The surface covered by the binder was largely helical, a patch of leucine and methionine side chains interspersed with polar and charged residues and bordered by loops. It belonged to a Pseudorhodoferax protein described as an ATPase with chaperone activity, of which this sequence may be a single domain: MEDPNQTIIPAAFMALYSANGRPTATRAHVEARHDLCEDMAAQMTTLCDSLEHRHDLSKEEVLRRCWMGLLQDGSGVEPPEANWVVARTAELLEWPQPAFLQPAA

The binder was a nanobody of 118 residues, starting from this sequence: EVQLVESGGGLVQPGGSLTLSCAASGFISVLDPSAWYRQAPGKKRELVAAIVLKTFTSYMDSVKGRFTISRDNAKNSVYLQMNSLRAEDTAVYYCARLDPWDISVLSWGQGTLVTVSS

Folding the sequences together gives this model.
């Protein structure tokens, strides 16, 4: 763990733990969740490359199925975190952001 | 070191059903693929079914529609539901953890015997 005052959490991830401009969880909690989600996204890049080739699926379909898998109970992440993980995975792979994660309004 | 322990094997009549279980003794990422293999006497070990993230499954042709692989993340366990069993399904069944990069087997369970006989 870096010095507590030196840890950087992306604004998009902080937003998952904010309501009306106020935090909904402690800094330590958010840091732990971000560490988990970032690690999961990094691991998911390896998996996504393998799945695209082995299953002959489009990049978006691979991401959609990974996203659906993370939404299942016991995945270790909450639904807003699953959205972040998949978006982060696409970013790391330099894949297009999937349409299913785009805000409707 | 992660250890895999299979259970649920036994003797069953043709047309019957069995559920195989595989429990892991350590941390396994939900992103790691898991698989069931089987080996009948005198034959090579063959891939039966594989799963990752619950939403990617694959099956050998002869078991499609009869076998279902599933995963319980909370229990760190993988299952194989075997229905409409046939004599040719008789084998030792092995749980396996696969490398997500190249799908090679990282670890094997000890195996559980399934016998389908009248």
């Amino acid at each position: 763990m870096e010095d507590p005052n030196q840890t950087i959490i992306p604004a998009a991830f902080m937003a998952l733990y904010s309501a009306n401009g106020r935090p909904t969880a402690t800094r330590a909690h958010v840091e732990a969740r971000h560490d988990l989600c970032e690690d999961m996204a990094a691991q998911m890049t390896t998996l996504c490359d393998s799945l695209e080739h082995r299953h002959d699926l489009s990049k978006e379909e691979v991401l959609r199925r990974c996203w659906m898998g993370l939404l299942q109970d016991g995945s270790g992440v909450e639904p807003p975190e699953a959205n972040w993980v998949v978006a982060r995975t696409a970013e790391l792979l330099e894949w297009p952001q999937p349409a299913f994660l785009q805000p409707a309004a | 070191e992660v250890q895999l322990v299979e259970s649920g094997g036994g003797l069953v009549q043709p047309g019957g059903s069995l559920t195989l279980s595989c429990a892991a003794s350590g941390f396994i990422s939900v992103l790691d693929p898991s698989a069931w293999y089987r080996q009948a006497p005198g034959k090579k070990r063959e891939l039966v079914a594989a799963i990752v993230l619950k939403t990617f499954t694959s099956y050998m042709d002869s078991v499609k529609g009869r076998f279902t692989i599933s995963r319980d993340n909370a229990k760190n366990s993988v299952y194989l539901q075997m229905n409409s069993l046939r004599a040719e399904d008789t084998a030792v069944y092995y749980c396996a953890r696969l490398d997500p990069w190249d799908i090679s087997v990282l670890s094997w369970g000890q195996g559980t015997l399934v016998t389908v006989s009248s």

Residues are numbered sequentially along each chain, not by an antibody scheme. All three binding loops, CDR1, CDR2 and CDR3, met the target. Each round made one or two edits to the baseline, the best binder up to that point. All structures and binding effects were computed, and would need experiments to confirm them.

The first round changed Leu31 to Pro in CDR1 and Leu53 to Ile in CDR2. Leu31 had rested on the target's Met40, Gln43, Met44 and Leu47, and Leu53 on its Leu47, Cys66 and Gly69. The pair seemed to leave predicted affinity far lower, and no reliable binding arrangement emerged. Proline may have bent the loop, or isoleucine's branch near the backbone may have fitted poorly, but the two effects could not be separated.

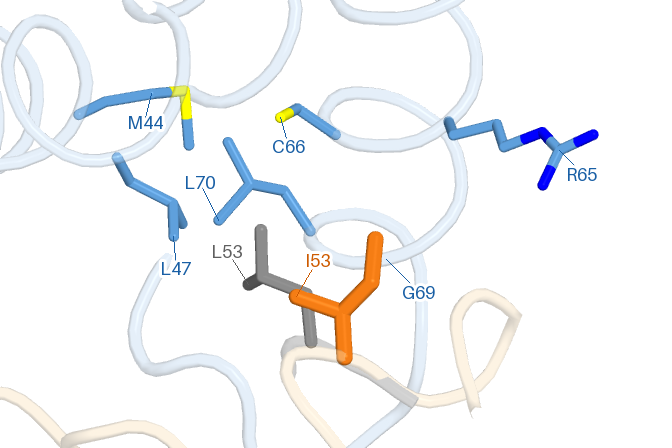
Leu53 to Ile, overlaid on the baseline pose, with the old side chain gray, the new one orange and target residues, including Leu47, Cys66 and Gly69, blue. These views use one predicted model apiece and draw its polar contacts as dashes; the text follows the consensus of the predictions, so the two can differ.

The second round changed Pro100 to Tyr in CDR3, where the proline's backbone had formed a hydrogen bond with the target's Ser50. In silico, affinity declined steeply relative to the baseline. The variant could not be placed with confidence; perhaps the large aromatic ring found no room against the helix.

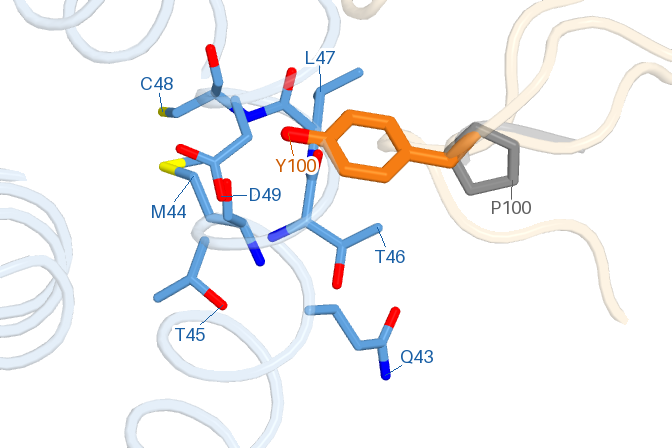
Pro100 to Tyr, overlaid on the baseline pose near target Gln43, Thr46 and Leu47.

Next came Leu53 to Asn, at the CDR2 position lying against the target's Leu47, Cys66 and Gly69. This edit greatly weakened predicted affinity and left the binding geometry uncertain. Asparagine is close to leucine in size but polar, so burying its amide on this mostly nonpolar patch was probably costly.

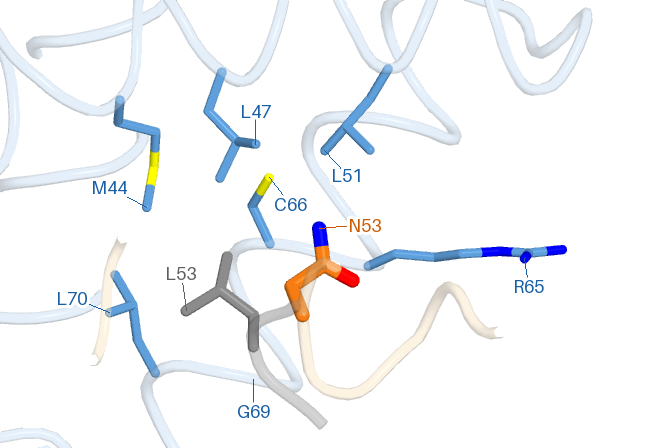
Leu53 to Asn, overlaid on the baseline pose near target Leu47, Cys66 and Gly69.

The fourth round changed Thr55 to Ala in CDR2. The threonine had hydrogen-bonded to the backbone of the target's Arg65 and touched that residue, Met68 and Gly69. So edited, the binder was expected to bind less strongly. No dependable complex was obtained, though losing the hydroxyl group was a plausible cause.

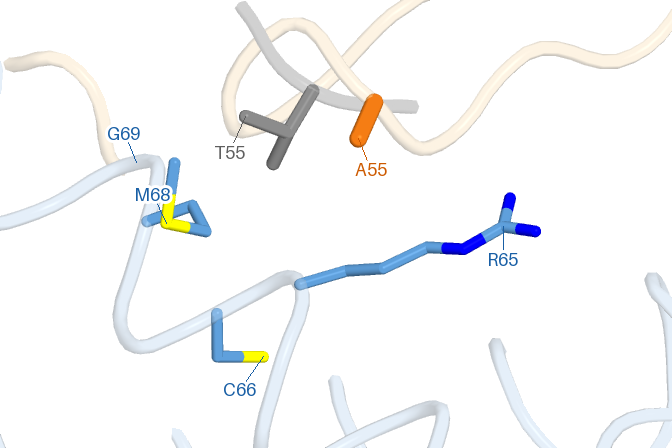
Thr55 to Ala beside target Arg65, Met68 and Gly69.

The fifth round changed Pro100 to Ile, again replacing the residue whose backbone bonded to the target's Ser50. Set against the baseline, the variant was a far weaker binder in prediction, with no well-defined placement. A branched side chain may have crowded the site while the loop also lost proline's rigidity.

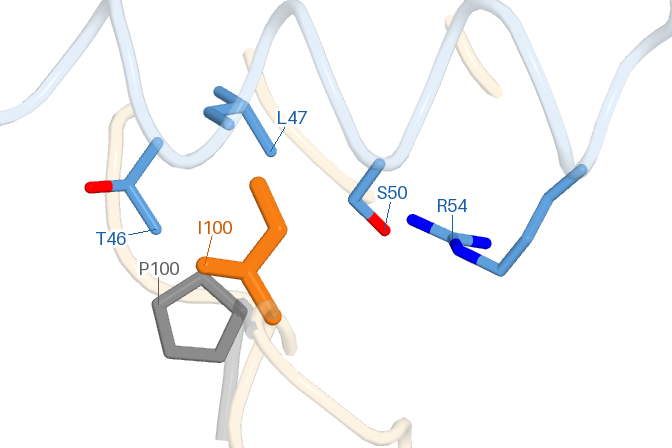
Pro100 to Ile, overlaid on the baseline pose near target Thr46, Leu47 and Ser50.

In the sixth round the edit was Ile103 to Phe, at a CDR3 position that had leaned only on the target's Arg54. It appeared to leave computed affinity much higher, and the variant became the baseline. The ring reached the target's Leu47 and Ser50 as well as Arg54, although the binder's Leu53 lost contact with Leu47. A broad, flat side chain probably covered helix surface that isoleucine had left open.

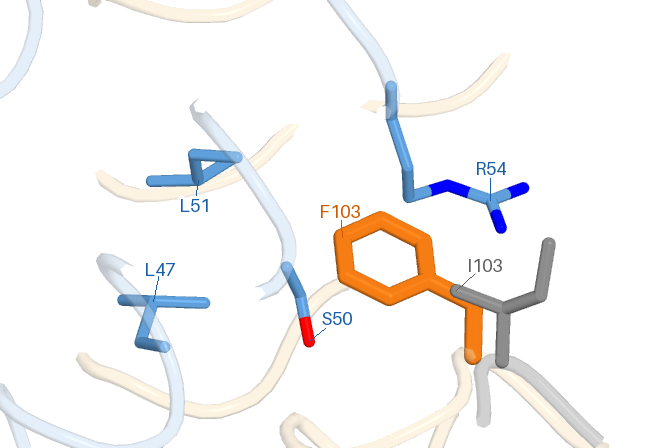
Ile103 to Phe beside target Leu47, Ser50, Leu51 and Arg54.

The seventh round combined Thr55 to Asp with Phe103 to Gln. The threonine had held the target's Arg65 and Met68, and the phenylalanine its Leu47, Ser50 and Arg54. Modelled affinity declined relative to the baseline. Asp55 only grazed Arg65, as Gln103 did Arg54, and hydrogen bonds to the target's Ser50 and Asp73 disappeared elsewhere. Both polar replacements seemed to pack poorly, but their separate costs were unknown.

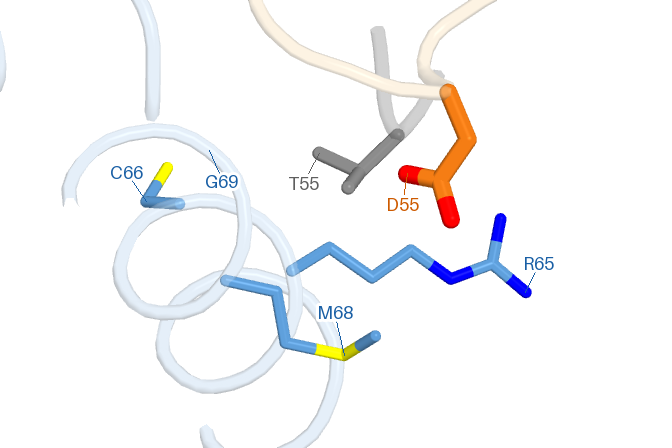
Thr55 to Asp beside target Arg65 and Met68.

The eighth round changed Phe56 to Thr in CDR2. The ring had nestled among the target's Leu51, His55, Leu57, Val62, Arg65 and Cys66. The edit sharply weakened predicted affinity, and no trustworthy arrangement was found. A small, partly polar side chain presumably could not fill this largely hydrophobic site.

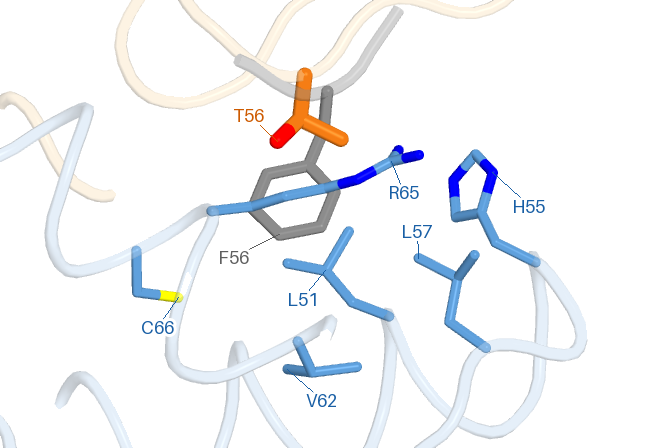
Phe56 to Thr among target Leu51, Leu57, Val62 and Cys66.

The ninth round paired Pro100 to Ser with Phe103 to Trp. Both old residues had met the target's Ser50, and the phenylalanine also its Leu47 and Arg54. With these edits the binder was expected to bind about as strongly, and the baseline stood. Ser100 hydrogen-bonded to the target's Gln43 and touched Leu47, while Trp103 bonded to Ser50 and covered Leu47, Leu51 and Arg54. The binder's Ser29 gained a bond to Gln43, and its Trp101 lost one to Ser50. Gains and losses may have cancelled.

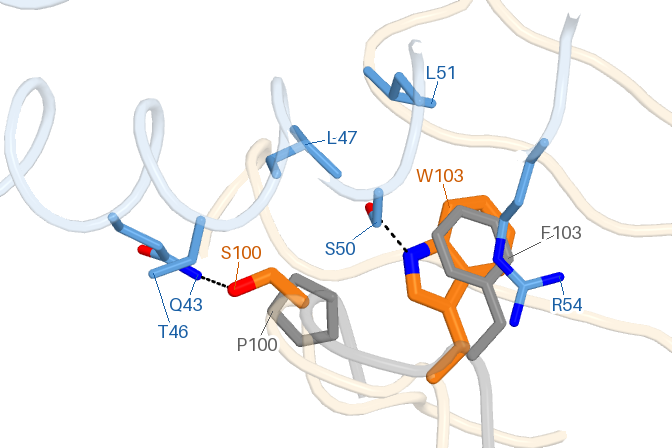
Pro100 to Ser and Phe103 to Trp beside target Gln43, Leu47, Ser50 and Arg54.

Val52 to Trp followed, at a CDR2 position in contact with the target's Leu47 and Leu51. Compared with the baseline, this variant was predicted to be a much weaker binder, and its position on the target was unresolved. The indole was probably too large for a space that suited valine.

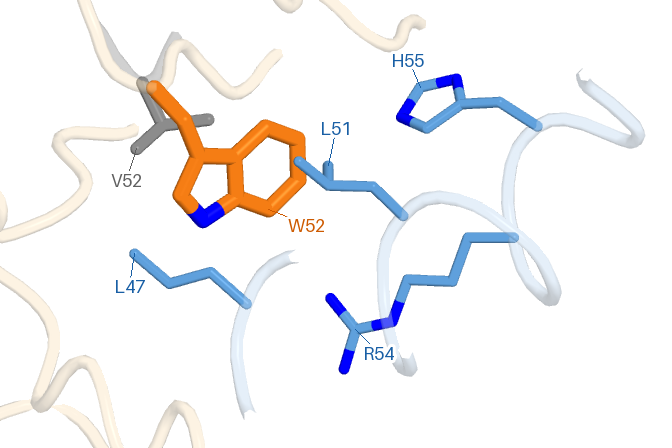
Val52 to Trp beside target Leu47 and Leu51.

The eleventh round changed Phe56 to Val, within the site formed by the target's Leu51, His55, Leu57, Val62, Arg65 and Cys66. This seemed to leave predicted affinity far lower. Valine still touched Leu51, His55 and Arg65 but missed the others, and neighbouring contacts shifted in both directions. Together with the threonine result, this suggested that the site needed the ring's reach as well as its nonpolar character.

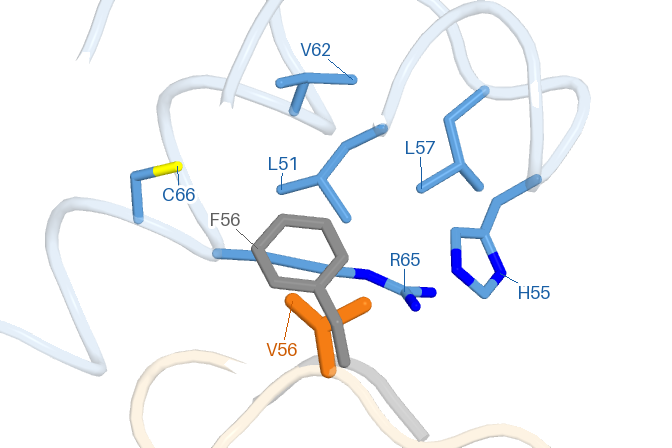
Phe56 to Val among target Leu51, His55, Val62 and Arg65.

The twelfth round changed Ser58 to Glu in CDR2, where the serine had only brushed the target's His55. In silico, affinity improved over the baseline, and the edit was carried forward. The glutamate formed a salt bridge with the target's Arg54 and lay against His55, hydrogen-bonding to it. Its length and negative charge likely let it engage partners that serine could scarcely reach.

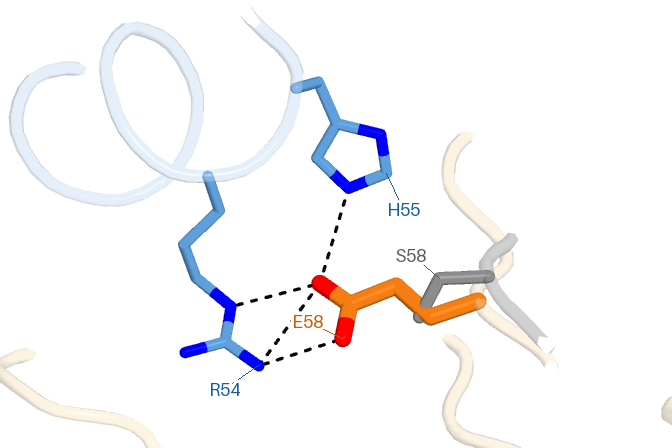
Ser58 to Glu beside target Arg54 and His55.

Next was Pro33 to Met in CDR1, replacing a residue in marginal contact with the target's Leu47. The edit severely weakened computed affinity. Methionine only skimmed the target's Leu47 and Leu51. Meanwhile the binder's Leu31 parted from Leu47, and the target's His55 lost its packing with binder Phe56 and its hydrogen bond with Glu58. The proline may have mattered chiefly by holding its neighbours in position.

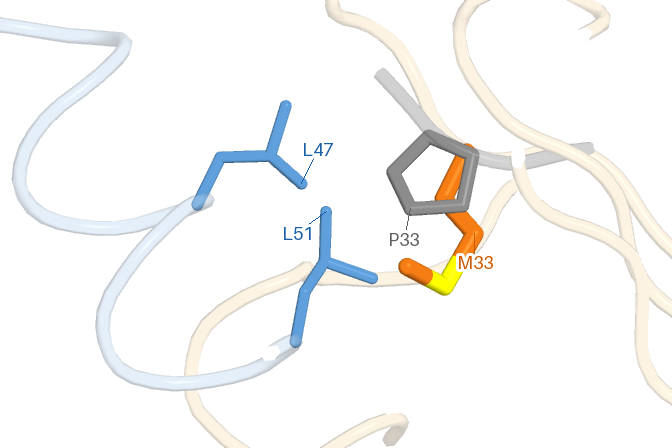
Pro33 to Met beside target Leu47 and Leu51.

The fourteenth round joined Leu53 to Ser with Thr55 to Tyr. The leucine had covered the target's Cys66 and Gly69, and the threonine had bonded to its Arg65 backbone and touched Met68. So edited, the binder was expected to bind far less strongly, and no reliable complex emerged. Lost nonpolar contact at one position, crowding at the other, or both could have been responsible.

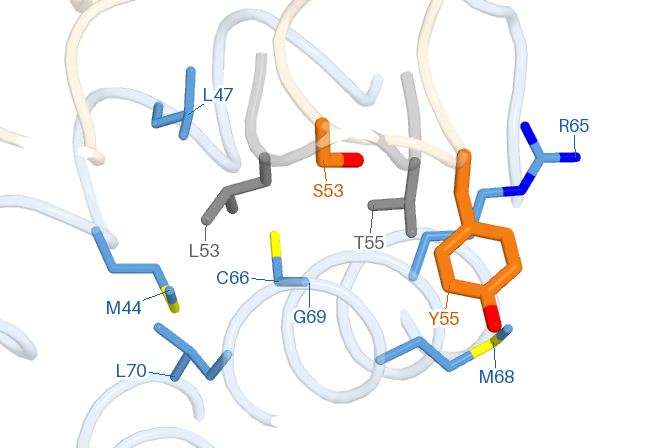
Leu53 to Ser and Thr55 to Tyr, overlaid on the baseline pose near target Arg65, Cys66 and Gly69.

The fifteenth round changed Leu53 to Tyr and Phe56 to Tyr. The leucine had sat on the target's Cys66 and Gly69, and the phenylalanine in the adjoining site around Leu51 and Val62. Set against the baseline, the variant was a far weaker binder in prediction and could not be reliably positioned. Either site may have lacked room for tyrosine or a partner for its hydroxyl.

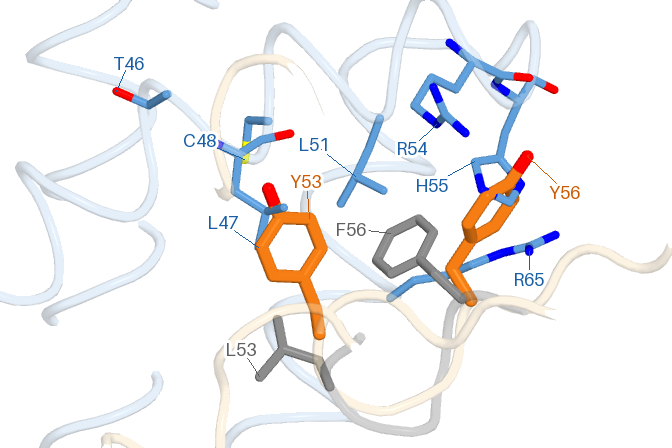
Leu53 to Tyr and Phe56 to Tyr, overlaid on the baseline pose near target Leu47, Leu51 and Arg65.

The sixteenth round combined Pro100 to Arg with Phe103 to Trp. Both old residues had contacted the target's Leu47 and Ser50, and the phenylalanine also Arg54. The pair seemed to leave predicted affinity about where it was, and was not kept. Arg100 retained the backbone bond to Ser50, bonded to the target's Gln43 and lay along Thr46 and Leu47. Trp103 bonded to Ser50 and covered the target's Leu51 and Arg54. These gains were perhaps offset as the binder's Leu31 and Val52 lost contact with target Met40 and Leu51, respectively.

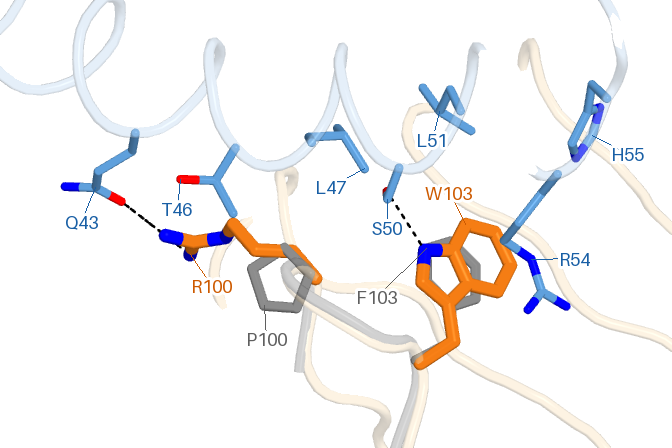
Pro100 to Arg and Phe103 to Trp beside target Gln43, Ser50, Leu51 and Arg54.

The seventeenth round changed Lys54 to Asn in CDR2 and Trp101 to Arg in CDR3. The lysine had touched the target's Gln72, while the tryptophan had rested on its Thr46 and made a backbone hydrogen bond to Ser50. Computed affinity improved over the baseline, and both edits were kept. Asn54 added a hydrogen bond to Gln72, Arg101 stayed on Thr46 without the Ser50 bond, and the binder's Phe103 gained contact with target Leu51. The pairing of amides may have helped, but neither edit was tested alone.

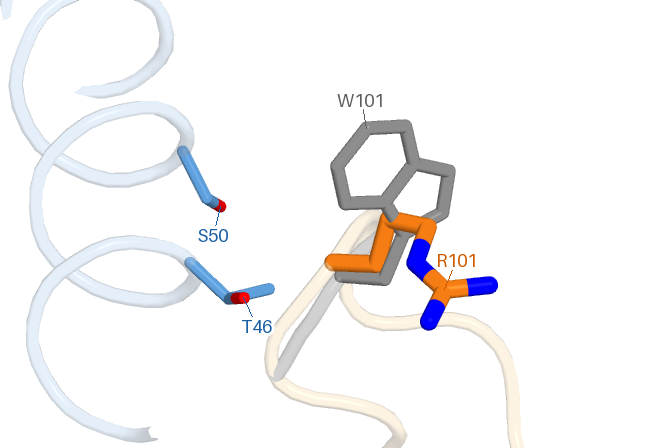
Trp101 to Arg beside target Thr46 and Ser50.

The eighteenth round changed Val30 to Ile in CDR1, where the valine had touched Ser75 in a target loop. The edit left predicted affinity essentially as it was, and the baseline stood. Isoleucine made the same contact, so its extra carbon apparently found little more to cover.

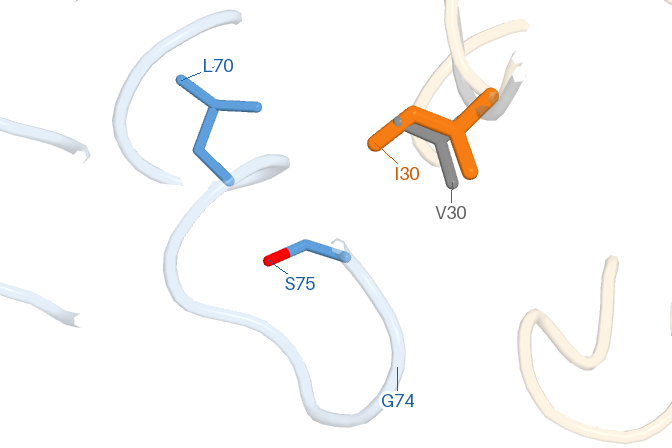
Val30 to Ile beside target Leu70, Gly74 and Ser75.

The best design overall carried Ile103 to Phe, Ser58 to Glu, Lys54 to Asn and Trp101 to Arg. It was predicted to bind far more strongly than the start, through a confidently modelled interface. Its sequence was: EVQLVESGGGLVQPGGSLTLSCAASGFISVLDPSAWYRQAPGKKRELVAAIVLNTFTEYMDSVKGRFTISRDNAKNSVYLQMNSLRAEDTAVYYCARLDPRDFSVLSWGQGTLVTVSS

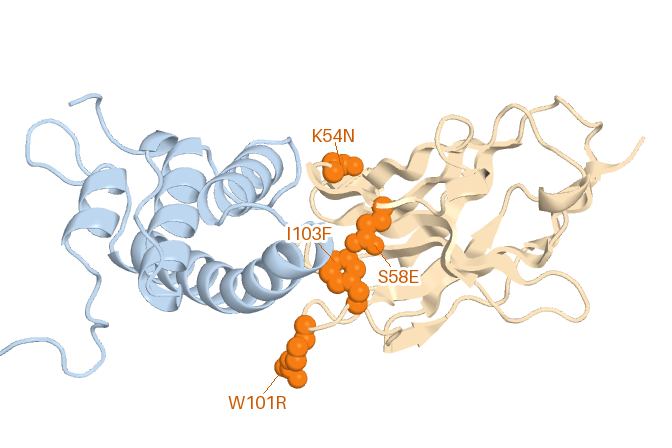
The whole final complex, with the target pale blue, the binder pale orange and side chains that differ from the start as orange spheres.

Taken together, the predictions favored a closely fitted hydrophobic core on the target's helices. Binder Phe56 filled the site around target Leu51 and Val62, Leu53 covered target Cys66 and Gly69, and a compact Val52 met target Leu47 and Leu51. Binder Leu31 lay over target Met40 and Met44, though it was never edited alone. Position 103 did best with an aromatic ring against target Arg54.

Around that core, the predictions favored polar side chains with definite partners: Thr55 for the backbone of target Arg65, Glu58 for target Arg54 and His55, and Asn54 for target Gln72, the last tested only alongside Arg101. They also favored keeping the binder's Pro33, while serine or arginine could stand in for Pro100, at least in the company of Trp103. They weighed against shrinking Phe56, making Leu53 polar, trimming Thr55 to alanine, putting tryptophan at position 52, or placing tyrosine or isoleucine at position 100.